Changing a nanobody against a DUF2384 domain-containing protein

Our target is a DUF2384 domain-containing protein: MSAAKSVAAAVSGSIDTAQTRDALEIFSEIAEHWGLSTDQQINLLGSPARSTFFKWKKEGGTLPADTQERLSHIYSIYKALEILLPDTSVADGWMKRSNRAFAGESALERALTGLSGVYEVRRYLDAQRG

We start from this nanobody, numbered sequentially along the chain: EVQLVESGGGLVQAGGSLRLSCAASGSIEDLNAMGWYRQAPGKQRVVVASILVDGTTSYSNSVKGRFTISRDNAKNTVYLQMNSLKPEDTAVYYCWLVLVELDQYWGQGTQVTVSS

Predicted starting complex, target first:
């Protein structure tokens, strides 16, 4: 199932237990594409306890509002990269590339600083799309 | 501004080989990737092969094992070695370059025609 289709469902608002598992499954696919460690994945989701992170993936549950917002931005970042860079290998690699727009940090490094960093990366990509 | 110039296209019989070259010039400060796309008559432009600045390569399934992309970092030149050519490979081949800031540049294209 394409990430774009599931992203639309996640952005529609409230997330129940089944939607939480679907959202985390999509996030895990994105994380695989970007080569993220478990610690990086936890950070991007708002630094839940490791047990909570794995519980969400296995059983679902209610995601905090902060985590839902983070997922929305992460999905938007992934979608924007697929649109801007038609070569998947190049699109997946961009998150770790050192970038002058982020003062020499990668977009991933910026996103790991917190929710504002995640939003900054999303806004940067949105500006490239016009 | 970045300019890309392709060379090496031509007419070749099925089973034959060609080597494409693409020389990049201009302001190339934050290179992310270079690659080759192709466009057959009446079809959309599709990726053939790409090479990232770190040397990682990627190939479309239709060309794996037959084509090899390589890059001369000192000359900002990318190559596509095309072996075991098939009539289905007939297309205009475009060099492509993308910067980390996401600016993208395209060459004018070089025709490759594979006759049976």
């Amino acid at each position: 199932m394409s990430a774009a289709k599931s992203v639309a469902a996640a952005v529609s608002g409230s997330i129940d237990t089944a939607q939480t598992r679907d959202a985390l499954e999509i996030f895990s696919e994105i994380a695989e594409h970007w080569g993220l460690s478990t610690d990086q994945q936890i950070n991007l989701l708002g630094s839940p306890a490791r047990s909570t992170f794995f519980k969400w993936k296995k059983e679902g549950g209610t995601l905090p509002a902060d985590t839902q917002e983070r997922l929305s931005h992460i999905y938007s970042i992934y979608k924007a990269l697929e649109i801007l860079l038609p070569d998947t290998s190049v699109a997946d690699g961009w998150m770790k590339r050192s970038n002058r727009a982020f003062a020499g940090e990668s977009a991933l490094e910026r996103a790991l600083t917190g929710l504002s960093g995640v939003y900054e990366v999303r806004r940067y990509l949105d500006a490239q799309r016009g | 501004e970045v300019q890309l110039v392709e060379s090496g296209g031509g007419l070749v019989q099925a089973g034959g080989s060609l080597r494409l070259s693409c020389a990049a010039s201009g302001s190339i400060e934050d290179l992310n990737a270079m690659g080759w796309y192709r466009q057959a008559p009446g079809k959309q432009r599709v990726v053939v092969a790409s090479i990232l600045v770190d040397g990682t390569t990627s190939y479309s399934n239709s060309v794996k094992g037959r084509f090899t992309i390589s890059r001369d970092n000192a000359k900002n030149t990318v190559y596509l070695q095309m072996n075991s050519l098939k009539p289905e490979d007939t297309a205009v081949y475009y060099c492509w370059l993308v910067l980390v800031e996401l600016d993208q540049y395209w060459g004018q294209g070089t025709q490759v025609t594979v006759s049976s």

Every structure and binding outcome here comes from prediction, and nothing has been measured.

We begin with V100N, in the binder's CDR3. The valine makes a backbone hydrogen bond to target W94 and rests against R97 and N99. Under V100N, predicted affinity for the target goes down. The asparagine keeps that bond and adds others to target S98 and N99, but binder N32 loses its bond to R97, and binder V47 leaves D87. In this setting, the losses seem to outweigh the gains. The starting design remains the parent, our best so far.

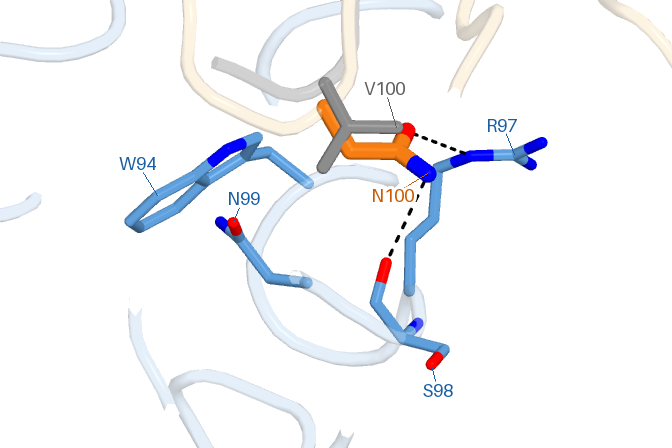
V100N beside target W94, R97, S98 and N99, with the old side chain gray, the new one orange and the target blue. Throughout, dashed lines are the polar contacts of just the one model drawn; the text goes by what most predictions agree on, which may be fewer bonds.

In CDR2, D54T replaces an aspartate that forms a salt bridge with target R97. This mutant's modelled grip is looser than before. Threonine finds no lasting contact, so the lost charge pairing is the likely cost, and we keep D54.

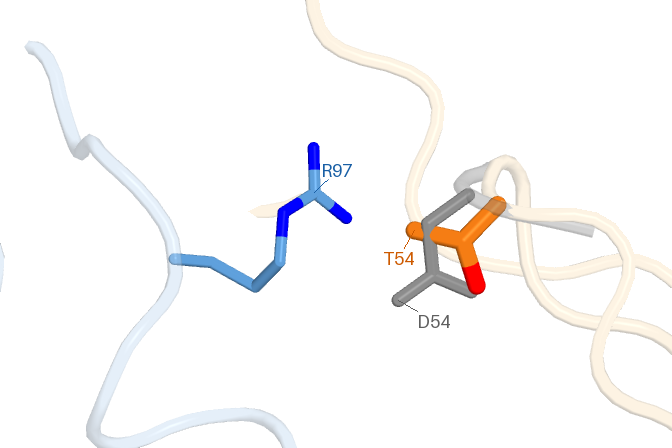
D54T near target R97.

Now take E101Q, where the CDR3 glutamate only grazes target N99, R100, Y124 and Q128. The mutant shows better predicted binding. Glutamine hydrogen-bonds to N99 and makes a backbone hydrogen bond to Y124, suggesting that a neutral amide settles here more easily than a charged group. This becomes the parent.

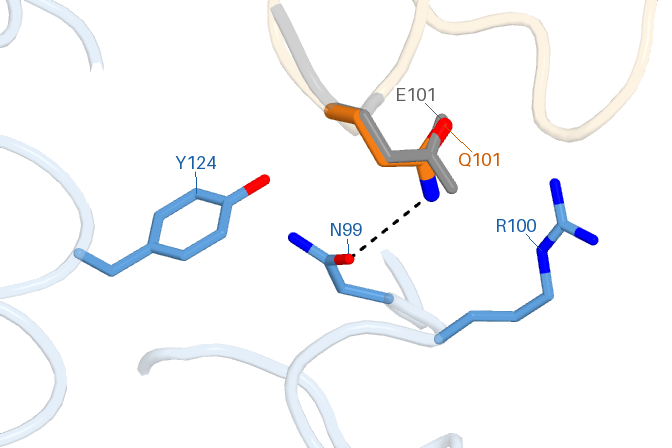
E101Q with target N99, R100 and Y124.

Next door, L102I changes a leucine nestled against target L85, W94 and Q128. Following this change, the binder is expected to bind less tightly. Isoleucine keeps those partners and even reaches target L84, so the contacts alone don't explain the drop. Perhaps branching nearer the backbone fits less comfortably. Leucine stays.

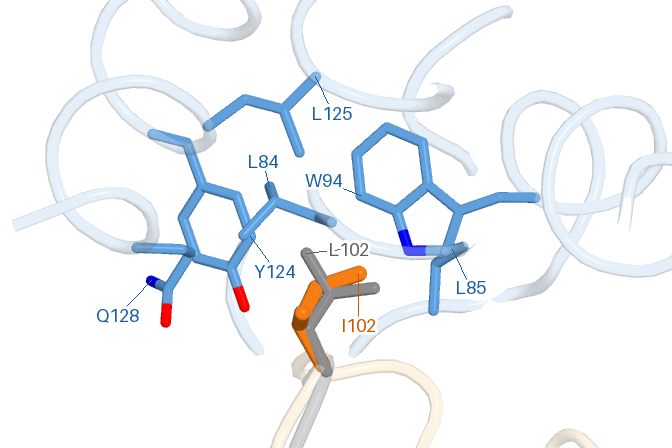
L102I among target L84, L85, W94 and Q128.

V100I lengthens the valine that bonds to target W94 through the backbone and touches R97 and N99. Under V100I, computed affinity falls. Those contacts all survive, and target S98 joins them. The added hydrocarbon may crowd this target loop, though no lost contact confirms it. We keep the parent.

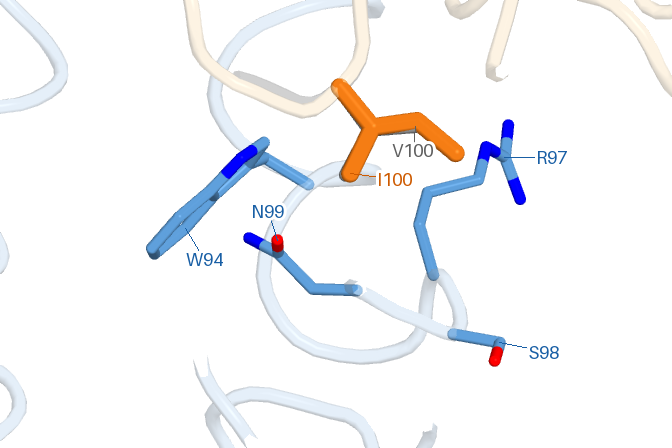
V100I beside target W94, R97, S98 and N99.

Back in CDR2, L52F puts a ring in place of a leucine lying against target V90. The predicted grip is looser than the parent's. Phenylalanine touches target S89, V90 and R97, while binder Y37 gains contact with P86 and D87, and binder W96 with D87. But binder V53 comes off R97. The ring may push the interface into a less favorable arrangement, and we leave it behind.

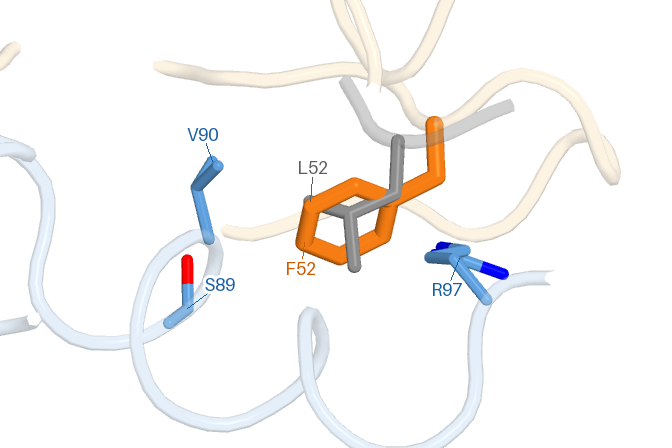
L52F with target S89, V90 and R97.

S58Q extends a CDR2 serine that just brushes target S89. This mutant shows poorer modelled binding. Glutamine leans on S89, and binder Y37 and W96 reach target P86 and D87, respectively. However, binder L52 loses V90 and V53 loses R97. That looks like another unprofitable shift, so S58 stays.

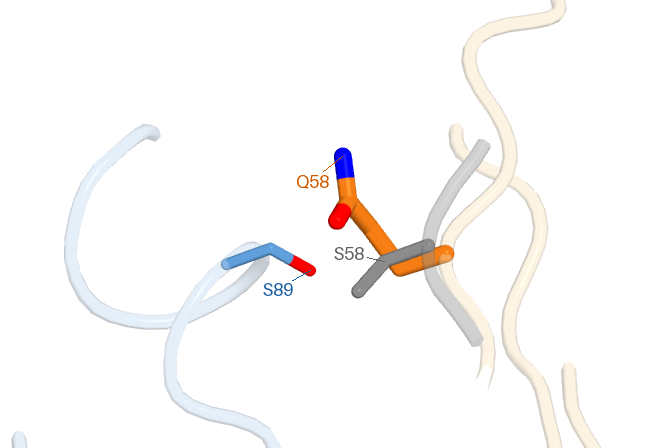
S58Q next to target S89.

What about V100F, an aromatic ring where valine meets target W94, R97 and N99? Following this change, the binder is predicted to bind far less tightly. No reliable bound arrangement emerges, leaving us no new contacts to read. Plausibly the ring is too big for this spot. The parent stands.

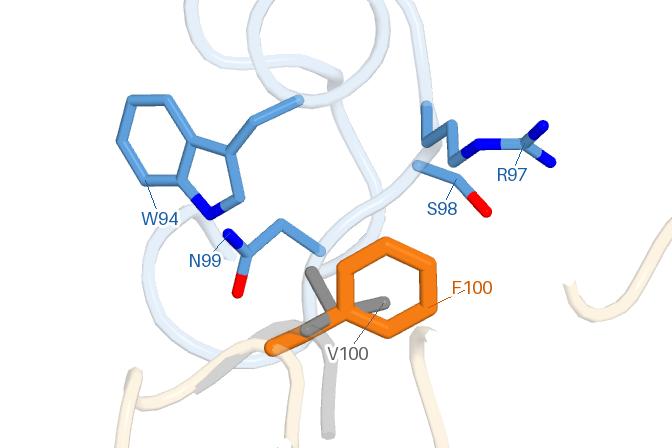
V100F with target W94, R97, S98 and N99.

Over in CDR1, E29Q neutralizes a glutamate that is salt-bridged to target R100. Under E29Q, predicted affinity holds about steady. Glutamine hydrogen-bonds to the same arginine, which apparently serves about as well. With no clear gain, we retain E29.

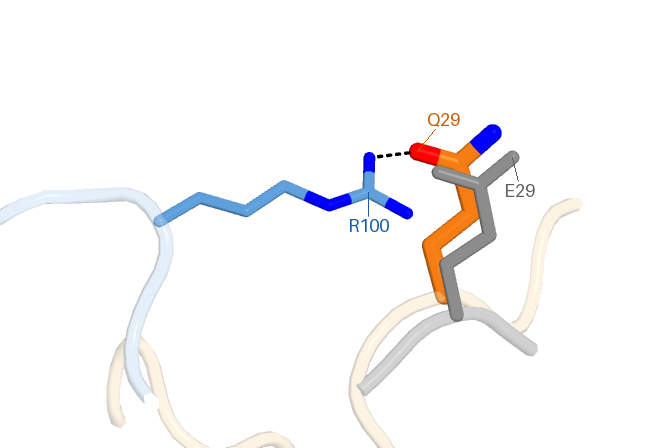
E29Q near target R100.

L102R brings a positive charge to where leucine contacts target L85, W94 and Q128. The mutant's computed grip is far looser than before, and it cannot be placed on the target with confidence. Burying a charge in this largely greasy patch is probably costly, and we keep leucine.

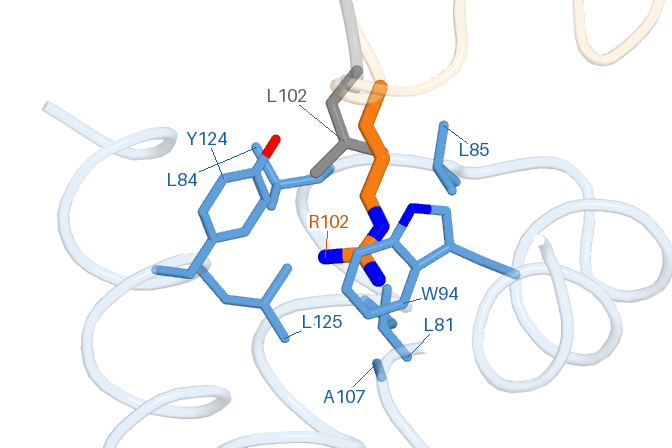
L102R, laid onto the earlier design's pose, among target L84, L85, W94 and Y124.

S50D changes a CDR2 serine that hydrogen-bonds to target D87. The mutant shows poorer predicted binding. Aspartate touches target V90 but sits close to the negative D87, so repulsion is the likely problem. Binder Y37 picks up target P86, while binder V53 and D54 both let go of R97. Serine stays.

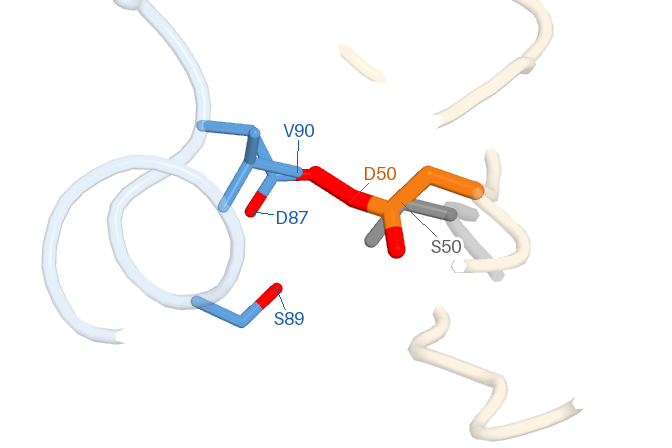
S50D with target D87, S89 and V90.

Now consider N32Y, at a CDR1 asparagine that hydrogen-bonds to target R97. Following this change, the binder is expected to bind more tightly. Tyrosine lies against target V90, W94 and R97 and hydrogen-bonds to the backbone of V90 and W94. A broad ring with a polar tip seems to suit this helix, enough to offset binder V53 and D54 losing R97. Our new parent carries N32Y and E101Q.

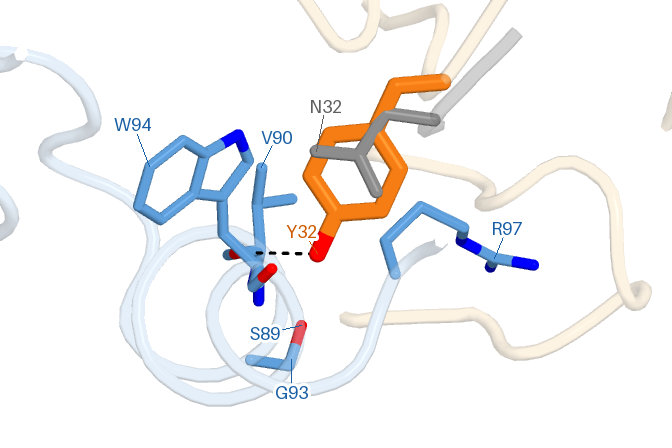
N32Y beside target V90, G93, W94 and R97.

On that parent, L102Y swaps in tyrosine for the leucine against target L85, W94 and Q128. Under L102Y, modelled affinity drops sharply, with no dependable complex to inspect. Together with isoleucine and arginine, this suggests the site is particular about shape as well as greasiness. We hold on to leucine.

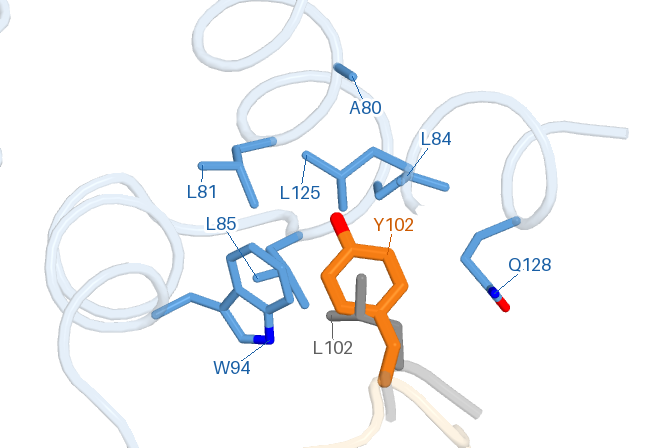
L102Y among target L84, L85, W94 and Q128.

Y32P replaces the tyrosine spanning target V90, W94 and R97. This mutant's predicted grip is far looser than the parent's. Proline hardly reaches R97, and binder Q101 loses its bond to target N99. Removing the ring and hydroxyl probably explains much of this, and proline may also distort CDR1. Tyrosine stays.

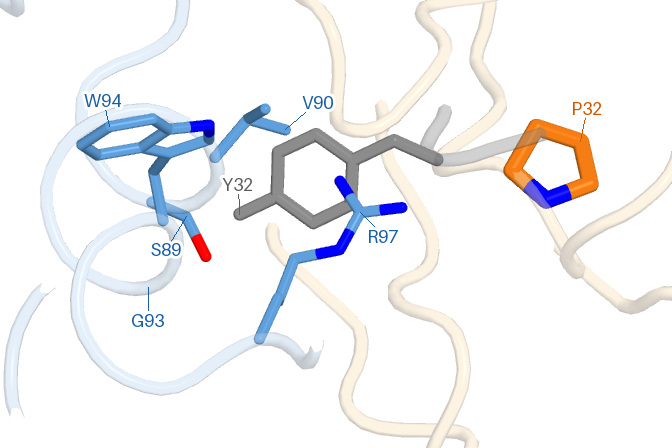
Y32P beside target V90, G93, W94 and R97.

T56S trims a CDR2 threonine that has no consistent contact with the target. The mutant shows essentially unchanged computed binding. Serine doesn't engage the target either, so the methyl group presumably matters little, and we keep the parent.

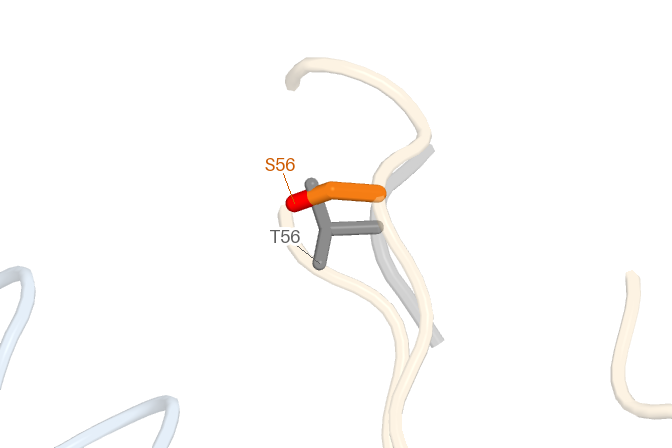
T56S, with no target residue close enough to be drawn.

We return to V100N, now with Y32 and Q101 in place. Here the valine makes its backbone bond to target W94 and touches N99. Following the change, the binder is predicted to bind more tightly. Asparagine makes backbone hydrogen bonds to W94 and N99, bonds to the backbone of target S98, and both touches and hydrogen-bonds to R97. Binder E29 loses its salt bridge to target R100, and Q101 its bond to N99.

Why the reversal? Earlier, this change cost binder N32 its bond to R97, whereas now N100 supplies such a bond itself. Y32 may make that possible, but Q101 also differs between the two backgrounds, so we can't credit either alone. We carry V100N forward.

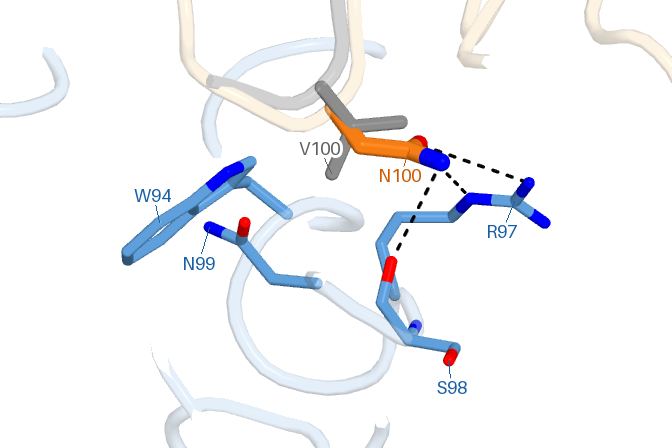
V100N in the parent carrying Y32 and Q101, with target W94, R97, S98 and N99.

Our best design combines N32Y, V100N and E101Q. Its interface is modelled with confidence, and it is predicted to bind far better than the start: EVQLVESGGGLVQAGGSLRLSCAASGSIEDLYAMGWYRQAPGKQRVVVASILVDGTTSYSNSVKGRFTISRDNAKNTVYLQMNSLKPEDTAVYYCWLVLNQLDQYWGQGTQVTVSS

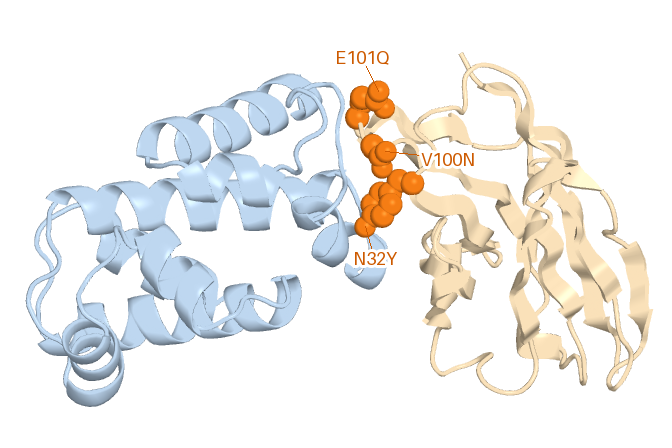
The final complex, with the target pale blue, the binder pale orange and the side chains changed from the start as orange spheres.

So what does this target want from a binder? The predictions favor tyrosine at binder position 32, covering target V90, W94 and R97 and bonding to the helix backbone. They favor leucine at 102 against target L85, W94 and Q128, and a neutral glutamine at 101 near Y124. With Y32 and Q101 present, they favor asparagine at 100, hydrogen-bonding along the target loop from R97 to N99.

Around that core, binder S50 offers a small, neutral partner to target D87, which V47 also touches. Binder A33 and W96 meet target V90, V98 meets L85, Q104 bonds to the backbone of L84, and D30 pairs with R100.

The predictions argue against a negative charge beside target D87, proline at binder position 32, larger hydrophobic residues at 100, and charged, aromatic or differently branched ones at 102. Extra bulk at 52 and 58 is also disfavored in the mutants tried, while the mild changes at 29 and 56 are tolerated. Added contacts alone don't promise better predicted binding, and a change's value can depend on its neighbors.